# Designing a nanobody against a bacterial ferredoxin domain

A methionine on a short helix, flanked by an arginine and a cysteine, marks this site on a bacterial 4Fe-4S ferredoxin-type domain-containing protein. The binder is a nanobody, with binding loops CDR1, CDR2 and CDR3. All structures and binding outcomes here are computed predictions, not laboratory measurements.

Target: MAGHVTFLEERCKGCELCLSVCPRHIIVMRAETNAKGYHPATVERMDECTGCASCARMCPDSVITVERG

Starting nanobody: QVQLVESGGGSVQAGGSLRLSCAASGSTISNYIKAWFRQAPGKGREGVAVIFNHAAYTDAVKGRFTISQDNAKNTLYLQMNSLKPEDTAMYYCAAHDPYYYYYYDNHYGYFQYWGQGTQVTVSS

Predicted starting complex, target first:
Amino acid sequence: MAGHVTFLEERCKGCELCLSVCPRHIIVMRAETNAKGYHPATVERMDECTGCASCARMCPDSVITVERG
Amino acid sequence: QVQLVESGGGSVQAGGSLRLSCAASGSTISNYIKAWFRQAPGKGREGVAVIFNHAAYTDAVKGRFTISQDNAKNTLYLQMNSLKPEDTAMYYCAAHDPYYYYYYDNHYGYFQYWGQGTQVTVSS
């Protein structure tokens, strides 16, 4: 199943919980900061996303949306 | 098929320490996403720490709490240091197979398996 994740990067506080739980290791932290000064999470290899939603299940700031498709 | 049982909760004064344990039975959870959640009265359940590829923590507990696992004992731990009254809550162990097909709910805090919780009370 192909998956797709969307990050509301301006709400991300950079806690890295989503990175820990991604079974494909496709979530990384950006080098540049968002408007609030945090390094937000983003995805590098979207085509490897399985849509498992583990990242969304752990995000305390509710910044992650997962679709399967 | 997985049962999770928390232990190690109790009452402690601020600044104190507690170590929570979560014993799993039924199946091995070594390859699962494992997390501790907590819920204070009248509030929503919130994540505290997770371990899978590495340990990660919310800002509220980073530097004070340590999540770890002992795969030989099929057990998850939470070492809680420098406790504050704000840490008072029911603490829940949770586990989830990240490769399980067809989850219906991808909302924050949705896990396959939960313990019944252990109470932690931190007094001033």

Numbering runs sequentially along each chain, without an antibody scheme. Each round makes replacements in the incumbent, the best nanobody so far.

## Round 1

What does Y101F do in CDR3?

Result: Predicted affinity is higher, and this variant becomes the incumbent. The binder's Tyr101 only grazes target Arg68, whereas phenylalanine rests against target Gly51, Cys52 and Arg68. Shedding the hydroxyl may let the ring settle closer to the surface.

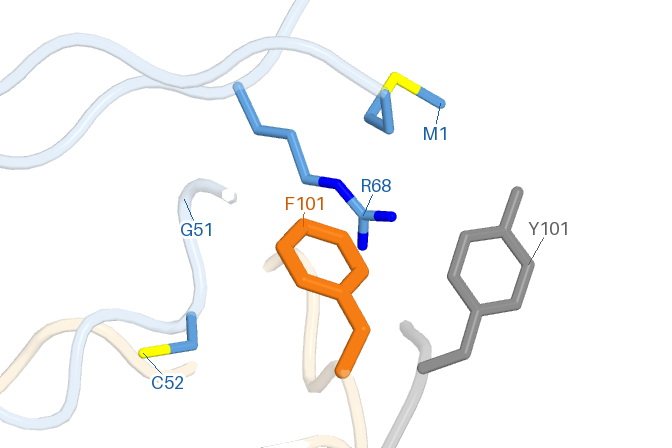
Y101F with target Met1, Gly51, Cys52 and Arg68, showing the old side chain in gray, the new in orange and the target's residues in blue. Only one of the repeated predictions is pictured each time, with dashes for its possible hydrogen bonds; the text follows the consensus of the predictions, so the two can differ.

## Round 2

How does Y108D, also in CDR3, fare?

Result: Predicted affinity is far lower, and no reliable binding position emerges. The incumbent's Tyr108 covers target Met58, Cys59 and Pro60. A short, charged aspartate probably suits this nonpolar patch poorly.

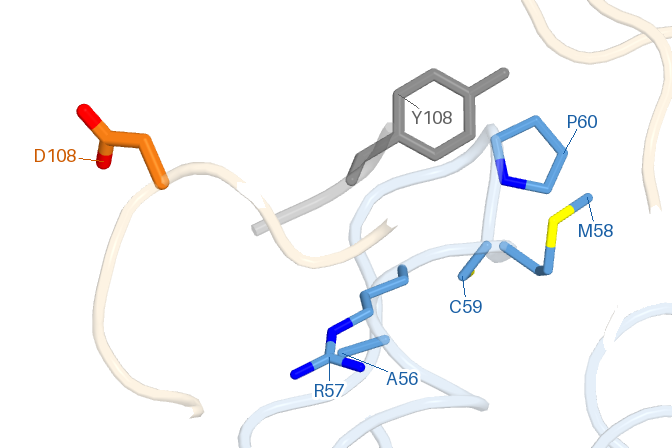
Y108D overlaid on the incumbent's pose, with target residues Ala56 to Pro60.

## Round 3

What follows from N53Y/Y103T/Y108I, spanning CDR2 and CDR3?

Result: The combination is expected to hurt greatly, and the complex cannot be modelled with confidence. The binder's Asn53 normally hydrogen-bonds to target His25 and the backbone of Ser20 and Cys22, while its Tyr103 has no consistent partner. Disturbing Asn53 or losing the Tyr108 ring could each be responsible.

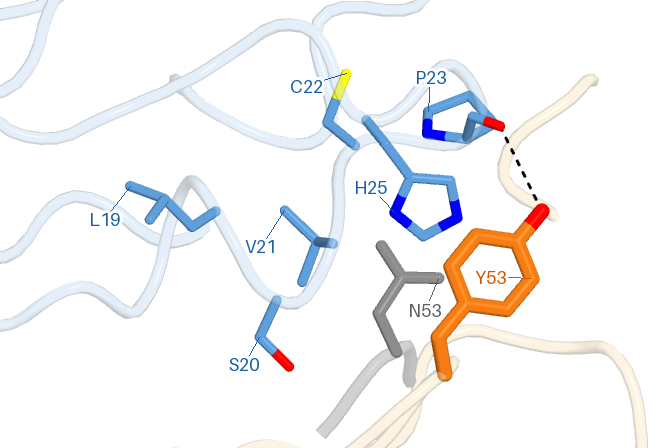
N53Y with target residues Leu19 to Pro23 and His25.

## Round 4

What is the effect of N106I in CDR3?

Result: Predicted affinity is essentially unchanged, so the incumbent stays. The binder's Asn106 hydrogen-bonds to the backbone of target Val66, while isoleucine leans on target Ala53 instead. The nonpolar contact may offset the lost bond.

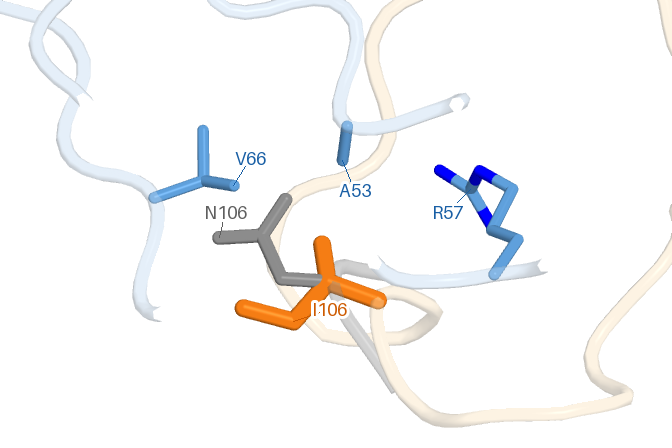
N106I with target Ala53, Arg57 and Val66.

## Round 5

How does H54F/Y103D/H107R, in CDR2 and CDR3, compare?

Result: The set is expected to help, and all three replacements enter the incumbent. Like the histidine before it, the binder's Phe54 lies against target Leu19 and Ser20 and hydrogen-bonds to Ser20 through its backbone. The new Asp103 and Arg107 only brush target Arg57; the old His107 brushed both Ala56 and Arg57 on the target.

The binder's Asn106 also gains contact with target Ala56 and Val66, and its Tyr110 takes over from His96 against target Arg57. A more hydrophobic ring beside target Leu19 is a plausible benefit, but no single replacement can be credited.

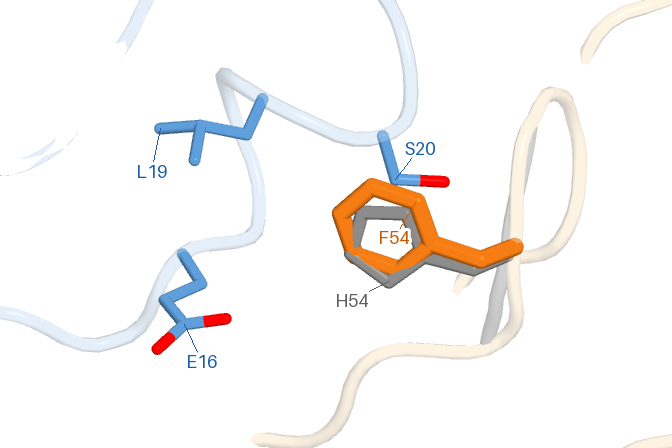
H54F with target Glu16, Leu19 and Ser20.

## Round 6

What happens with N53D in CDR2?

Result: Predicted affinity is lower. Aspartate keeps the backbone pairing with target Ser20 and the hydrogen bond to target His25, but loses the side-chain bonds to the backbone of target Ser20 and Cys22. The likely reason is that asparagine's amide can donate hydrogen bonds to carbonyl oxygens, which a carboxylate cannot.

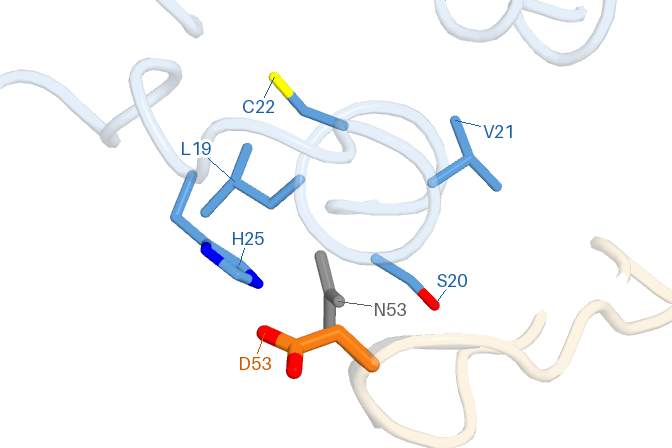
N53D with target residues Leu19 to Cys22 and His25.

## Round 7

What does A56H change in CDR2?

Result: This replacement is expected to hurt. The binder's Ala56 touches target Leu17; histidine keeps that contact, reaches target Glu16 and hydrogen-bonds to the backbone of target Cys15. However, the binder's Val50 leaves target Leu17, and its Asn106 loses the bond to target Val66. The larger side chain may nudge the whole nanobody out of place.

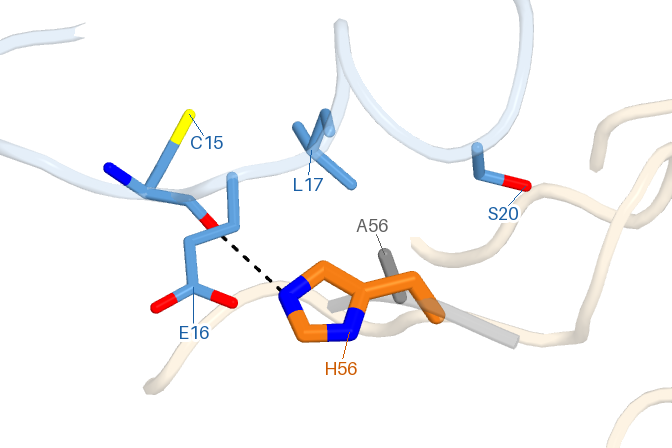
A56H with target Cys15, Glu16, Leu17 and Ser20.

## Round 8

Where does F54L/D103E/Y108E, across CDR2 and CDR3, lead?

Result: Predicted affinity is much lower, with no dependable model of the complex. The binder loses its rings beside target Leu19 and over target Met58 to Pro60, while position 103 had only a marginal contact. The charge at binder position 108 is a suspect, given round 2, but is not tested alone here.

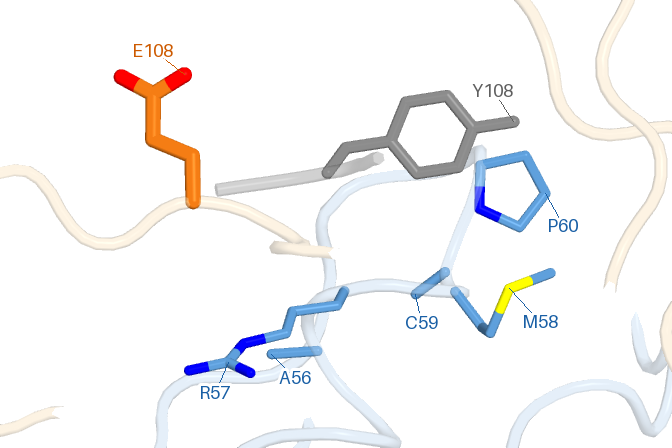
Y108E overlaid on the incumbent's pose, with target residues Ala56 to Pro60.

## Round 9

How does the nanobody respond to F54S/Y57D/D105S in CDR2 and CDR3?

Result: Together they are expected to hurt badly. The binder's Ser54 gives up target Leu19 and the bond to target Ser20. Its position 57 stays peripheral, near target Leu17, and its Ser105 adds a side-chain hydrogen bond to target Arg57 while keeping the backbone one. Binder Phe37, Val50 and Phe52 also lose contacts, suggesting a general loosening that the new bond cannot repay.

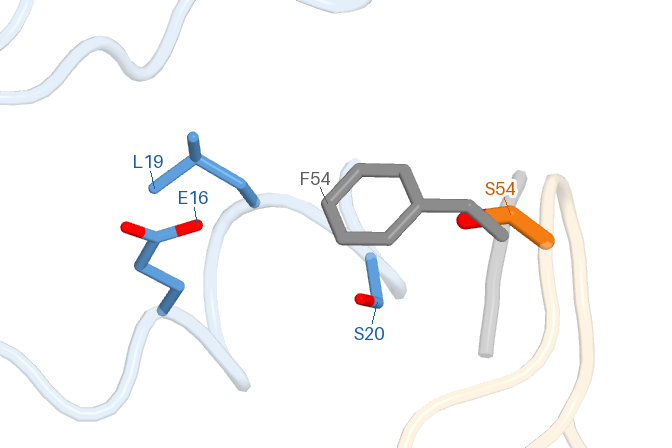
F54S with target Glu16, Leu19 and Ser20.

## Round 10

What about N53T in CDR2?

Result: Predicted affinity is lower than the incumbent's. Threonine still hydrogen-bonds to the backbone of target Ser20 and touches target His25, but the bonds to target Cys22 and His25 disappear. Its shorter side chain apparently cannot bridge the same partners as asparagine.

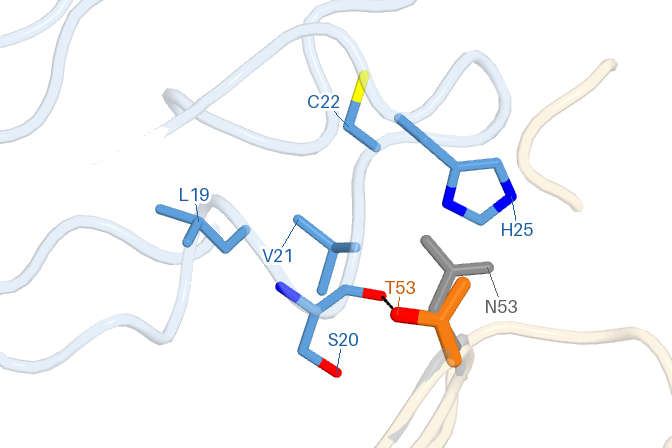
N53T with target residues Leu19 to Cys22 and His25.

## Round 11

What comes of I51L/F52L/F101Y, in CDR2 and CDR3?

Result: Predicted affinity is far lower. The binder's Phe52 spans target Ser20, Val21 and Pro23, but leucine keeps only Val21. Binder position 51 remains marginal either way. The incumbent's Phe101, which now lies against target Arg57, gives way to a tyrosine against target Thr50 and Cys52. Reduced coverage at binder position 52 and the reversal of round 1 may both contribute.

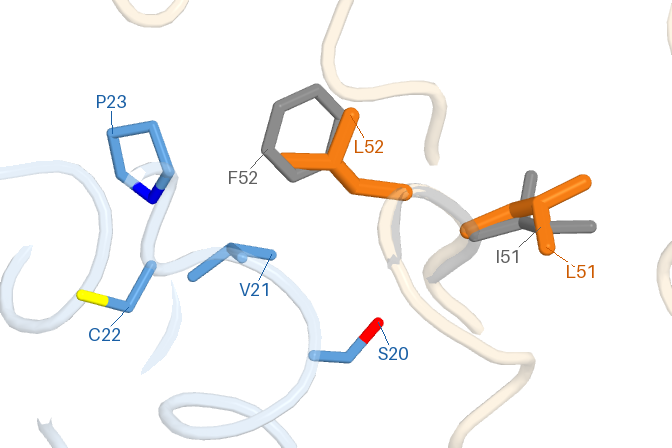
F52L and I51L with target residues Ser20 to Pro23.

## Round 12

What does F52Y/N53H/F54H do to CDR2?

Result: Changing these neighbours is expected to hurt severely, and the binder's placement becomes uncertain. In the incumbent they grip target Leu19 to Pro23 and His25. Histidine at binder position 54 was tolerated earlier, so suspicion falls more on the other replacements, which this round cannot separate.

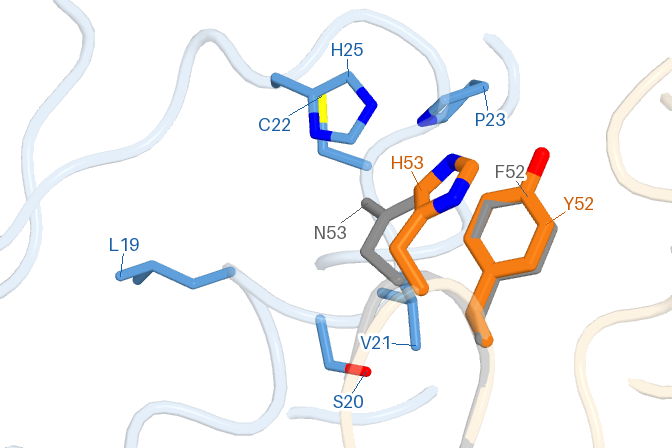
N53H and F52Y overlaid on the incumbent's pose, with target residues Leu19 to Pro23 and His25.

## Round 13

How does I33Y fare in CDR1?

Result: Predicted affinity is much lower, and no trustworthy bound arrangement appears. The binder's Ile33 nestles against target Val21. A longer tyrosine with a polar tip may not fit that space.

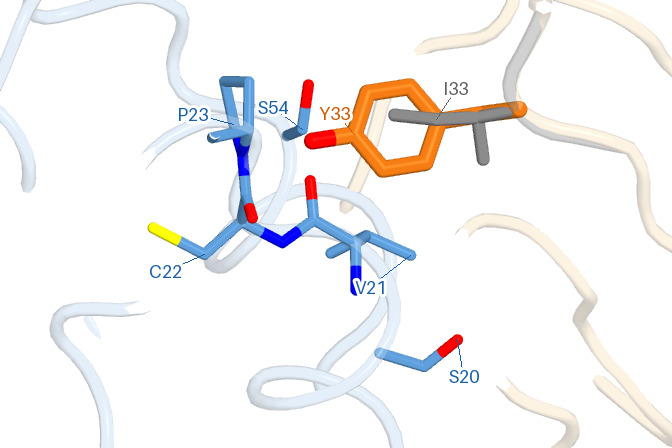
I33Y overlaid on the incumbent's pose, with target residues Ser20 to Pro23 and Ser54.

## Round 14

What follows from Y110M in CDR3?

Result: It is expected to hurt a great deal. The binder's Tyr110 lies against target Arg57, which methionine scarcely reaches. Despite new contacts elsewhere, the binder's His96 and Asn106 lose their hydrogen bonds to target Ser54 and Val66. An aromatic face probably supports the arginine better than a flexible chain does.

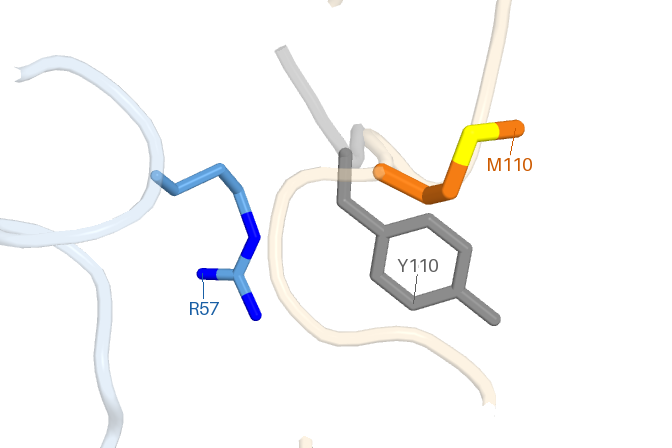
Y110M with target Arg57.

## Round 15

What is the effect of F111Y in CDR3?

Result: Predicted affinity is sharply lower. The binder's Phe111 sits against target Met58, whereas tyrosine only skims Met58 and Arg57. The binder's Asn106 also loses close contact with target Ala56 and Val66. The added hydroxyl may be hard to accommodate in these nonpolar surroundings.

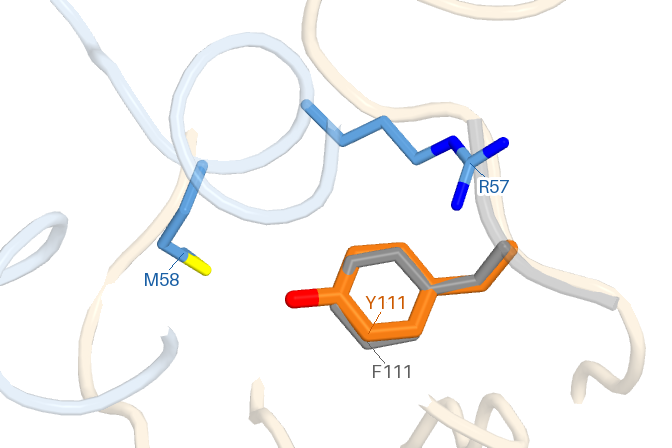
F111Y with target Arg57 and Met58.

## Round 16

How does Y108W compare in CDR3?

Result: This replacement is expected to hurt substantially. Tryptophan covers target Met58, Cys59 and Pro60 just as tyrosine does, and adds a hydrogen bond to the backbone of Cys59. The binder's His96 switches its hydrogen bond from target Ser54 to Arg57. The contacts do not explain so large a loss, though the extra bulk may strain the loop.

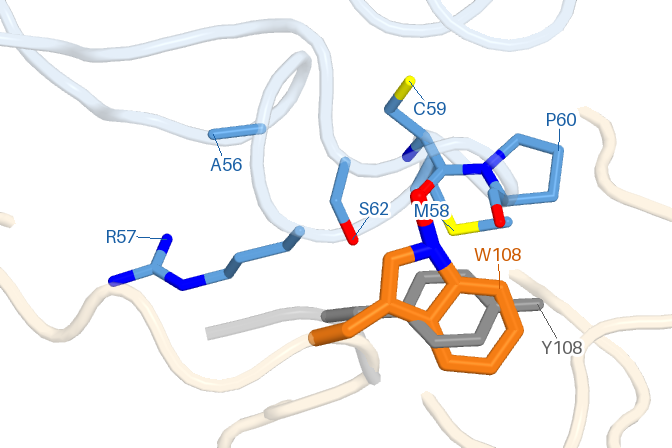
Y108W with target residues Ala56 to Pro60 and Ser62.

## What this target wants from a binder

The best design is the incumbent from round 5, carrying H54F/Y101F/Y103D/H107R. Its predicted affinity is far higher than the starting nanobody's, and its interface is modelled with moderate confidence.

Final nanobody: QVQLVESGGGSVQAGGSLRLSCAASGSTISNYIKAWFRQAPGKGREGVAVIFNFAAYTDAVKGRFTISQDNAKNTLYLQMNSLKPEDTAMYYCAAHDPYYFYDYDNRYGYFQYWGQGTQVTVSS

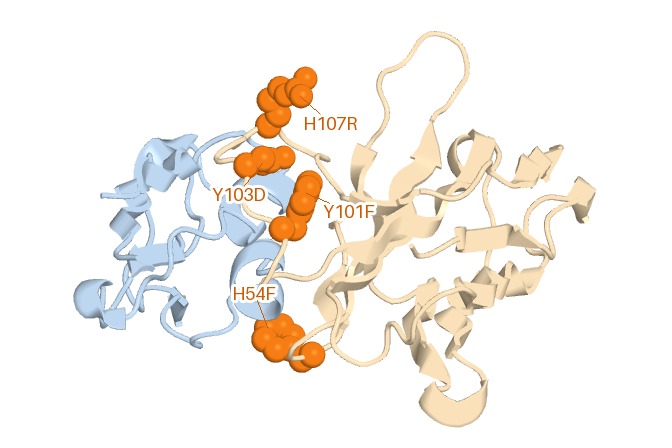
The final complex, with the target pale blue, the binder pale orange and side chains that differ from the start as orange spheres.

Around target Arg57 to Pro60, the predictions favor closely fitted aromatic side chains from the binder: Tyr108 over Met58, Cys59 and Pro60, Tyr110 against Arg57, and Phe111 against Met58. They also prefer phenylalanine to tyrosine at binder position 101, while position 106 accepts asparagine or isoleucine.

Along target Leu17 to His25, they favor the binder's Asn53, whose amide bridges target Ser20, Cys22 and His25. They also favor keeping Ile33 against target Val21 and a small Ala56 against target Leu17. The binder's Phe52 and Phe54 appear to suit this stretch, although they were only changed in combinations.

The predictions argue against charge or extra bulk at binder position 108, larger side chains at 33 and 56, losing the ring at 110 and adding a hydroxyl at 111. They give little reward for an extra hydrogen bond when the surrounding fit shifts.